Antibody Fv designs against UniProt Q58102

Target, the protein with UniProt accession Q58102: LMDVHVLFSGGKDSSLSAVILKKLGYNPHLITINFGVIPSYKLAEETAKILGFKHKVITLDRKIVEKAADMIIEHKYPGPAIQYVHKTVLEILADEYSILADGTRRDDRVPKLSYSEIQSLEMRKNIQYITPLMGFGYKTLRHLASEFFILEEIKSGTKLSSDYEAEIRHILKERGESPEKYFPEHKQTRVVGLKKEI

Starting Fv, with heavy (HC) and light (LC) chains each numbered sequentially: VH: EVQLVESGGGLVKPGGSLRLSCAASGFTFSDYYMSWVRQTPEKRLEWVAYISTSGSTIYFPDSVQGRFTISRDNAKNSLYLQMNSLRAEDTAVYYCAREPWYDSEYFDYWGQGTTVTVSS VL: DIVMTQTPLSLSVTPGQPASISCKSSQSLLHYEGKTYLNWYLQKPGQSPQLLIYEVSNRFSGVPDRFSGSGSGTDFTLKISRVEAEDVGVYYCMQSIQFPYTFGGGTKVEIK

This is the structural model for those sequences.
């Protein structure tokens, strides 16, 4: 029996990763990260129920996303900050869990660990880090998602979004910044139903 | 083949209302985001309404917010635009446009358009 | 709202010669996850718009390879390596990084 802990936002990619791992014979446990800034995890909880996987919310130190906000203000660009948060989350979870996964895709830039960063994480923490979507192209992922999911869109950075962006936007507002300077109001998808059983 | 056919255009006086329809065929309609895009007499394109696959998420630009309503009936493969309180500047050819879902942010197919003229 | 500015407003091109159309946005169209949300459409005379290029440089299915897109950030270019009679029409750029989606004002291409 191989348990895998999947970083889970309730979006199409992390949901598809969990489904693929289940089909491969793993036992997926979904983890949504929160930093105690706002309750951004609620949609992910709903999606986890829809998928039928065990799910928990892990609250990490708010200072992680406060530093991310510092980085955004300094660099005027959110990419490095999002990468920092994701890497930090993986480092922390690697102390607790031996098999980690997420929804990272071949075509992603941020957040995404390089090959050398993956090797370093795995060797230093003695874990496996699995990115089930990396072997599939965009058209294949679209097809697979259409086989399993009913999708809906939300604007990025909404209070109900479970990605790192929502809490970072909130901190930027607390600091008198306009989050829209750094984060466009872009749509994101979430899984709201299943077309077939997993 | 993908087909989108608009209907319901016509001549209407300022302050009036029209309901546009878009009949879809050749694809699984419920898997696609839909928009209305209008083209003014000066040939400028303006996006005017968006609806998600389920119909639960809807967005409008400020120029039509509060006056237009968008809806869809996935069982009938139909998209609708209810236009109220029409103004002269709403005169345009109205297209329905399909947006591929899943990381796609472009209109891959457009209908033929239906003409709305708002004039005294 | 993101303002999209196209130049020139019109082009008159000798058949077989290249054409180049500029599109400039008032803000970067690069999302921090790595995609750039700039698309190109062609409206031929008497027809509805049709997609040519998505995400800066990707030709849509059936679009000839004489069409190419390039650019980054706020500055984008559509090139036609050899203009043919069927390329006549109005070209529009569009940003889809955020709502409201906005279009450039169009560039009319004619054969002289």
């Amino acid at each position: 029996l191989m348990d895998v802990h999947v970083l889970f936002s309730g979006g199409k990619d992390s949901s598809l990763s969990a489904v693929i791992l289940k089909k491969l014979g793993y036992n997926p446990h979904l983890i949504t990260i929160n930093f105690g800034v706002i309750p951004s995890y609620k949609l992910a909880e709903e999606t986890a129920k829809i998928l039928g996987f065990k799910h928990k919310v892990i609250t990490l130190d708010r200072k992680i996303v406060e530093k991310a906000a510092d980085m955004i203000i300094e660099h005027k660009y959110p990419g490095p900050a999002i990468q920092y948060v994701h890497k930090t989350v993986l480092e922390i979870l690697a102390d607790e869990y031996s098999i980690l996964a997420d929804g990272t895709r071949r075509d992603d830039r941020v957040p995404k660990l390089s090959y050398s960063e993956i090797q370093s994480l795995e060797m230093r923490k003695n874990i496996q880090y699995i990115t089930p979507l990396m072997g599939f192209g965009y058209k294949t992922l679209r097809h697979l998602a259409s086989e399993f999911f009913i999708l809906e869109e939300i604007k990025s950075g909404t209070k109900l979004s479970s990605d790192y962006e929502a809490e970072i936007r909130h901190i930027l507002k607390e600091r008198g910044e306009s989050p829209e300077k750094y984060f466009p109001e872009h749509k994101q998808t979430r899984v709201v139903g299943l077309k077939k059983e997993i | 083949e993908v087909q989108l056919v608009e209907s319901g255009g016509g001549l209407v006086k300022p302050g009036g209302s029209l309901r546009l329809s878009c009949a879809a065929s050749g694809f699984t309609f419920s898997d696609y985001y839909m928009s209305w895009v209008r083209q003014t007499p000066e040939k400028r394109l303006e996006w005017v309404a968006y609806i998600s696959t389920s119909g639960s998420t809807i967005y409008f630009p400020d120029s039509v917010q509060g006056r237009f309503t968008i809806s869809r009936d996935n069982a009938k493969n139909s998209l609708y635009l209810q236009m109220n309180s029409l103004r002269a500047e709403d005169t345009a050819v109205y297209y329905c446009a399909r947006e591929p879902w899943y990381d796609s942010e472009y209109f891959d197919y457009w209908g033929q358009g239906t003409t709305v003229t708002v004039s005294s | 709202d993101i303002v999209m500015t196209q130049t020139p407003l019109s082009l008159s091109v000798t058949p077989g010669q290249p054409a180049s159309i500029s599109c400039k946005s008032s803000q970067s169209l690069l999302h921090y996850e790595g995609k750039t949300y700039l698309n190109w459409y062609l409206q031929k005379p008497g027809q509805s718009p049709q997609l040519l290029i998505y995400e800066v440089s990707n030709r849509f299915s059936g679009v000839p390879d004489r069409f190419s897109g390039s650019g980054s950030g706020t500055d984008f270019t559509l090139k036609i390596s050899r203009v043919e009679a069927e390329d006549v029409g109005v070209y529009y750029c569009m940003q889809s990084i955020q709502f409201p989606y906005t279009f450039g004002g169009g560039t009319k291409v004619e054969i002289k």

All structures and binding outcomes described here are computed, and none is measured.

1. Computationally, the binder carrying HC D103W binds as poorly as the starting Fv. Neither the acid nor the large aromatic at this CDR-H3 position yields a reliable placement on the target, and the starting Fv remains the working design.

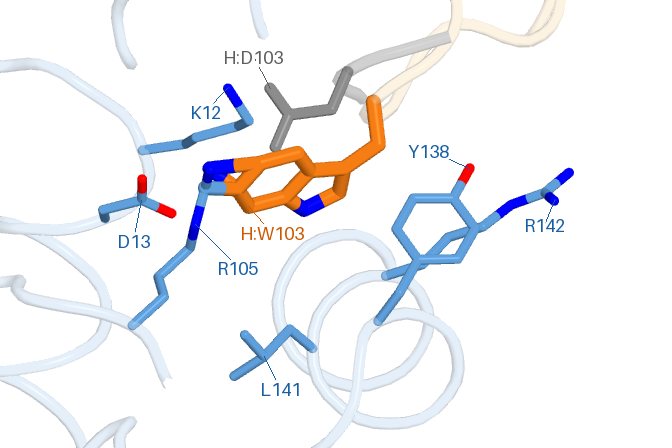
HC D103W, with the old side chain in gray, the new in orange, and target Lys12, Asp13, Arg105, Tyr138, Leu141 and Arg142 in blue. These views use one predicted model apiece and draw its polar contacts as dashes; the text follows the consensus of the predictions, so the two can differ.

2. Under HC Y59D and D103R, the interface is predicted to become neither stronger nor weaker. Adding an acid to CDR-H2 while reversing a charge in CDR-H3 leaves the binding mode unresolved, and neither mutation is kept.

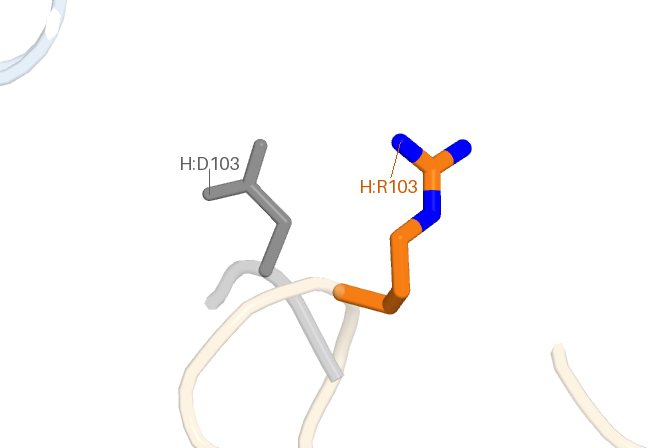
HC D103R, with the old binder superposed on the new pose and no target residue near enough to draw.

3. Applied to the working design, LC E33Q and F99L favor predicted binding, and both are carried forward. They remove a charge from CDR-L1 and an aromatic ring from CDR-L3. The placement is still uncertain, so contacts cannot explain the gain.

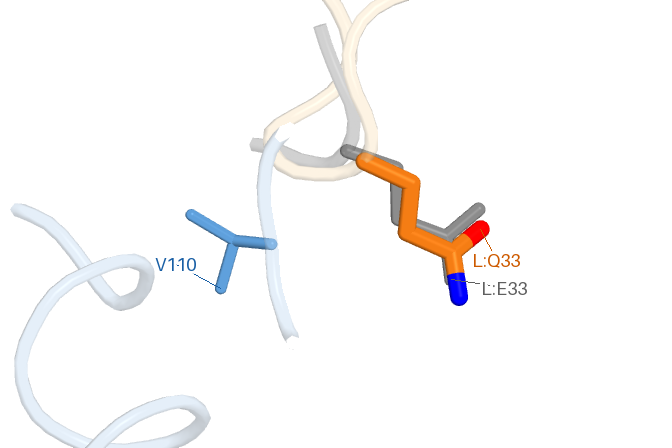
LC E33Q beside target Val110.

4. The binder carrying HC S54T and LC L99M is computed to bind slightly less well than the working design. One mutation adds a methyl group in CDR-H2, and the other makes a CDR-L3 side chain more flexible. No dependable contacts account for the loss, and both are dropped.

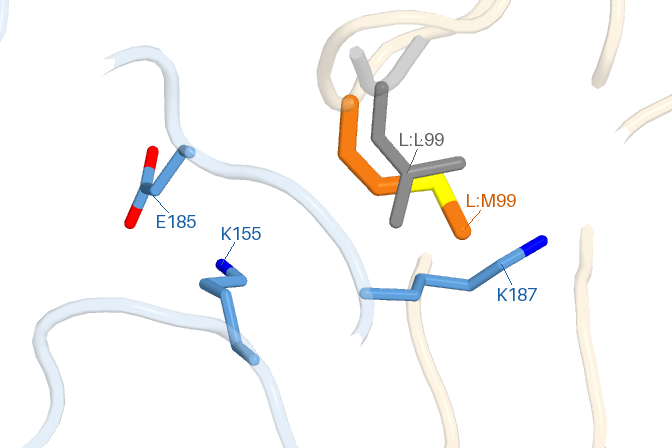
LC L99M with target Lys155, Glu185 and Lys187.

5. Under HC S104D and LC Q33E, the modelled interface becomes slightly stronger. The Fv now adopts a defined position. HC Asp104 lies against target Tyr138, hydrogen-bonds to it and forms a salt bridge with target Arg142. The restored LC Glu33 makes a backbone-to-backbone hydrogen bond with target Arg109. Acids plausibly suit these basic surroundings, although the two effects are not separated. This becomes the working design.

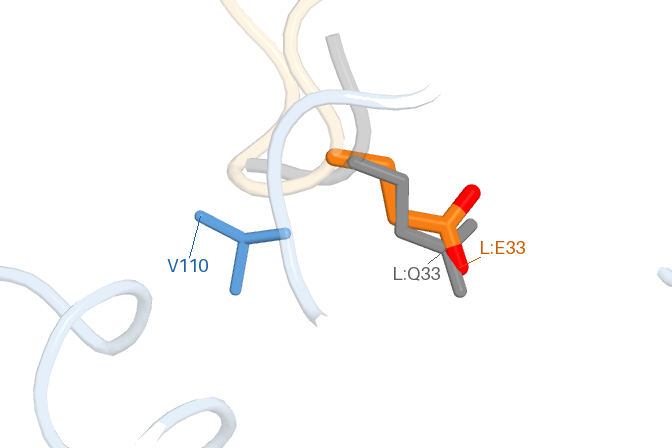
LC Q33E beside target Val110.

6. Applied together, HC W101D, LC L30I and LC E33W disfavor predicted binding. In the working design, HC Trp101 covers target Ala145, Ser146 and Leu151, LC Leu30 grazes target Tyr77, and LC Glu33 bonds through its backbone. The mutant has no reliable placement and is discarded. A small acid is probably a poor substitute for an indole on a largely nonpolar patch, but the LC mutations may also contribute.

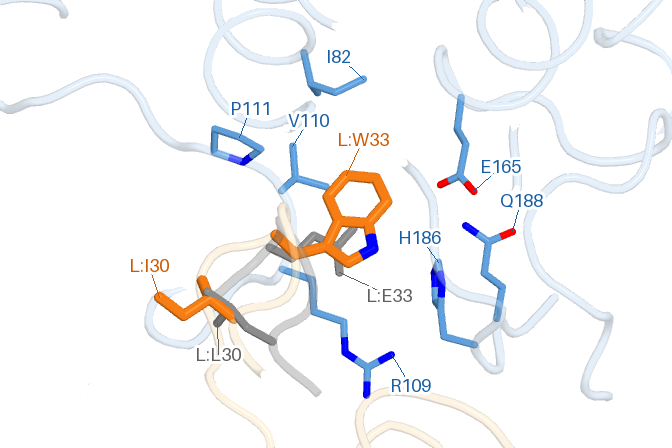
LC E33W and L30I among target residues including Ile82, Arg109, Val110, Glu165 and His186.

7. Computationally, the binder carrying HC D104E, LC E33Q and LC K35R binds comparably to the working design. HC Glu104 reproduces the aspartate's contacts with target Tyr138 and Arg142, and LC Gln33 retains the backbone bond to target Arg109. LC Arg35 approaches the similarly charged target Arg105, whereas the lysine has no persistent partner. The preserved contacts fit the neutral result, and none of the mutations is kept.

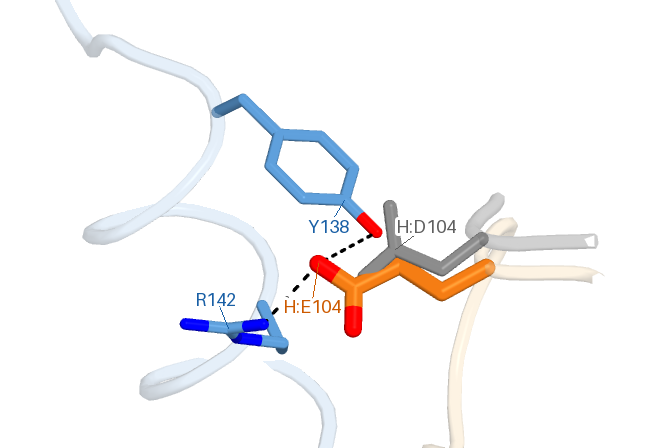
HC D104E with target Tyr138 and Arg142.

8. Under HC T53S, Y102F and D104S, the interface is predicted to weaken. Beforehand, HC Thr53 hydrogen-bonds to the backbone of target Leu151. HC Tyr102 nestles among target Lys12, Tyr138, Leu141, Arg142 and Ala145 and hydrogen-bonds to target Asp13. The mutant loses its defined position and is set aside. Removal of the tyrosine hydroxyl or the HC Asp104 salt bridge could be responsible, but no single cause is isolated.

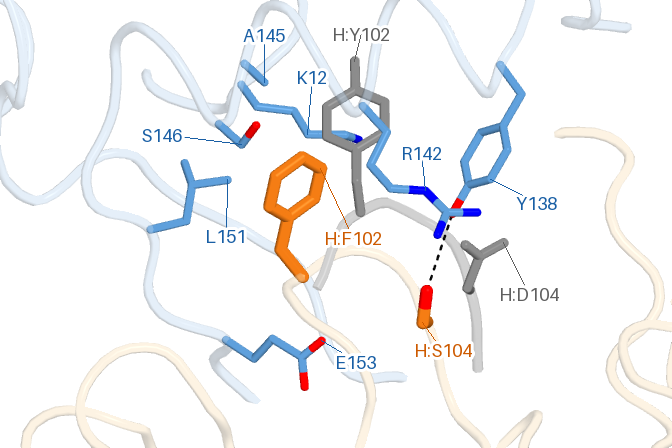
HC Y102F and D104S near target residues including Lys12, Tyr138, Arg142 and Ala145.

9. Applied to the working design, HC T57Y, HC W101T and LC Y32F disfavor computed binding. HC Thr57 originally hydrogen-bonds to target Glu152 and the backbone of target Glu153. LC Tyr32 rests against target Tyr77, Pro78, Ile82 and Phe183 and hydrogen-bonds to target Glu165. The mutant cannot be placed with confidence and is not retained. Added bulk at HC 57, reduced nonpolar surface at HC 101 and the missing hydroxyl at LC 32 are all possible causes.

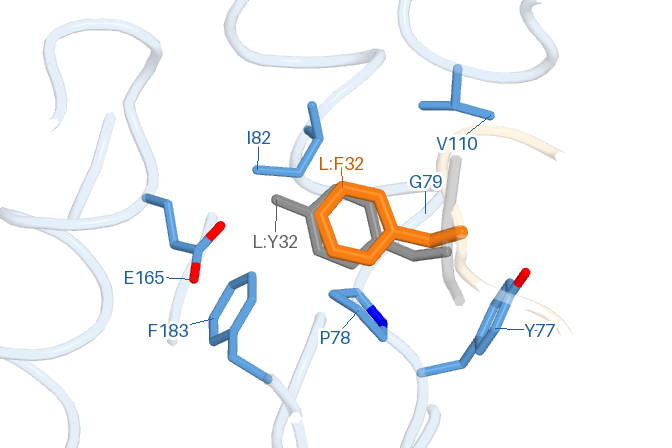
LC Y32F with target residues including Tyr77, Pro78, Ile82, Glu165 and Phe183.

10. The binder carrying HC D103E, HC D104S and LC E33Q is computed to bind more favorably and becomes the working design. HC Glu103 keeps the aspartate's salt bridges to target Lys12 and Arg105 and adds packing against target Lys12 and Tyr138. HC Ser104 gives up the bridge to target Arg142 and only brushes Tyr138, while LC Gln33 keeps the backbone bond. The gain comes despite HC Glu103 nearing target Asp13 and HC Glu105 nearing target Glu153. This sequence differs from the weaker design 3 only by HC D103E, which isolates a predicted benefit of glutamate in that background. Its extra methylene may let the acid reach the basic residues more comfortably.

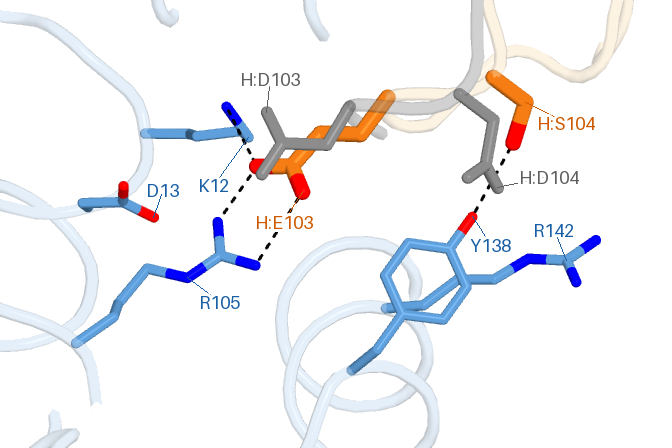
HC D103E and D104S with target Lys12, Asp13, Arg105, Tyr138 and Arg142.

11. Under HC E103D and S104E, the modelled interface becomes weaker. Here HC Asp103 has the same partners as the glutamate, and HC Glu104 gains a hydrogen bond to target Tyr138 and a salt bridge to target Arg142. Elsewhere, HC Asp31 pairs with target Lys195 and HC Tyr102 bonds to target Asp13, although LC Lys35 nears the positive target Arg105. These mostly attractive additions do not explain the loss. The working design is unchanged.

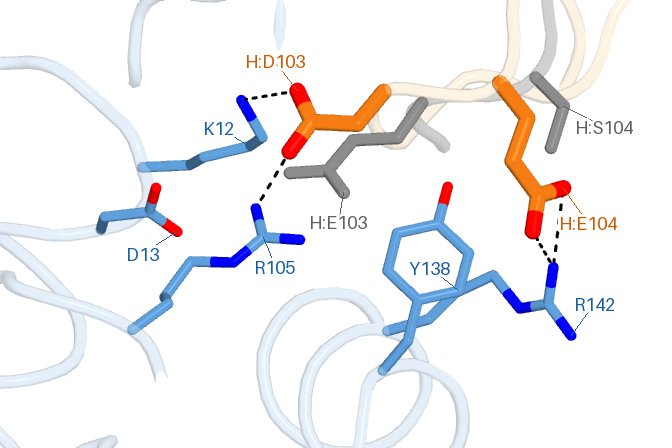
HC E103D and S104E with target Lys12, Asp13, Arg105, Tyr138 and Arg142.

12. Applied together, HC D31E, S52T and E103D strongly disfavor predicted binding and are dropped. HC Asp31 and Ser52 have no lasting target contacts in the working design, whereas HC Glu103 bridges target Lys12 and Arg105. The mutant's binding mode is unresolved. A cost from shortening HC 103 would agree with designs 10 and 11, although the other mutations may add to it.

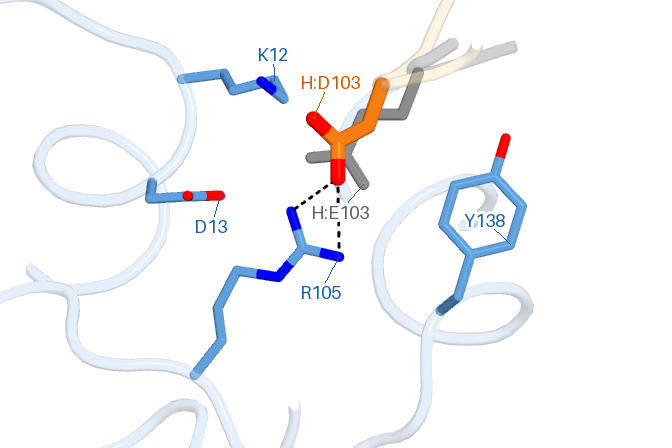
HC E103D with target Lys12, Asp13, Arg105 and Tyr138.

13. Computationally, the binder carrying LC H31V binds far less well than the working design. LC His31 in CDR-L1 lies against target His186, and this mutation alone abolishes the defined placement. A short, branched valine probably cannot reproduce the flat contact surface of an imidazole. Histidine is retained.

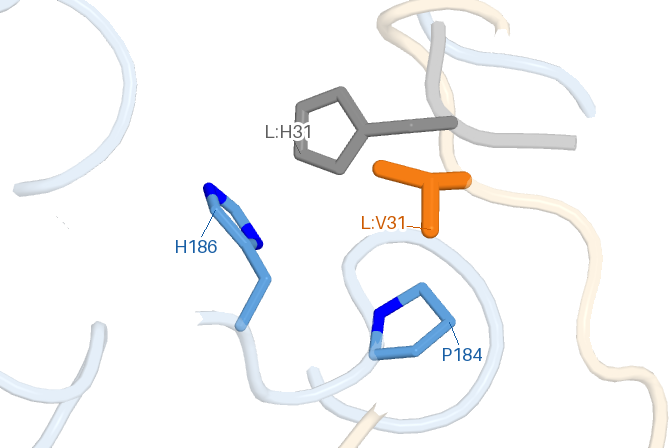
LC H31V with target Pro184 and His186.

14. Under HC Y50W and LC K35R, the predicted interface stays about as strong. In CDR-H2, HC Trp50 trades the tyrosine's hydrogen bond to target Glu153 for packing and still touches target Lys187. LC Arg35 hydrogen-bonds to target Tyr138, where the lysine has no stable contact. HC Tyr33 gains a bond to target Glu153, HC Tyr102 exchanges its backbone bond to target Tyr138 for a bond to Arg105, and HC Trp101 leaves target Ser146. Gains and losses appear to cancel, and neither mutation is kept.

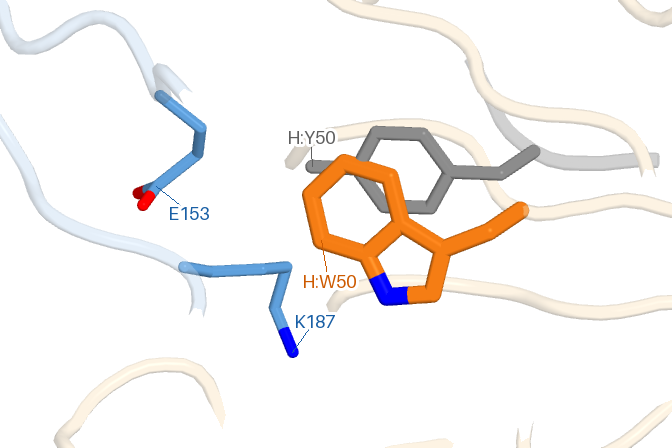
HC Y50W with target Glu153 and Lys187.

The best overall is design 10, carrying HC D103E, LC E33Q and LC F99L: VH: EVQLVESGGGLVKPGGSLRLSCAASGFTFSDYYMSWVRQTPEKRLEWVAYISTSGSTIYFPDSVQGRFTISRDNAKNSLYLQMNSLRAEDTAVYYCAREPWYESEYFDYWGQGTTVTVSS VL: DIVMTQTPLSLSVTPGQPASISCKSSQSLLHYQGKTYLNWYLQKPGQSPQLLIYEVSNRFSGVPDRFSGSGSGTDFTLKISRVEAEDVGVYYCMQSIQLPYTFGGGTKVEIK

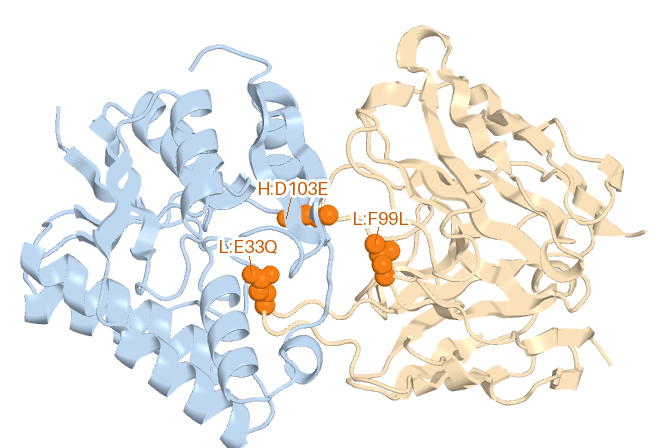
The final complex, with the target in pale blue, the binder in pale orange and side chains that differ from the start as orange spheres.

Predicted binding is far better than at the start, although the modelled interface remains weak. In CDR-H3, the predictions favor glutamate over aspartate at HC 103, facing target Lys12 and Arg105. They also favor histidine over valine at LC 31, against target His186.

Evidence from combined mutations supports tryptophan at HC 101 over target Ala145 and Leu151, tyrosines at HC 102 and LC 32 for ring packing and polar contacts, and a small hydrogen-bonding residue at HC 57. Target Lys187 is met by LC Leu99, LC Tyr101, HC Glu99 and an aromatic at HC 50. LC 33 bonds through its backbone and accommodates glutamine or glutamate. The predictions argue against shrinking the contacting aromatics, stripping the hydroxyls from HC Tyr102 and LC Tyr32, or giving up HC Glu103 for an extra salt bridge at HC 104.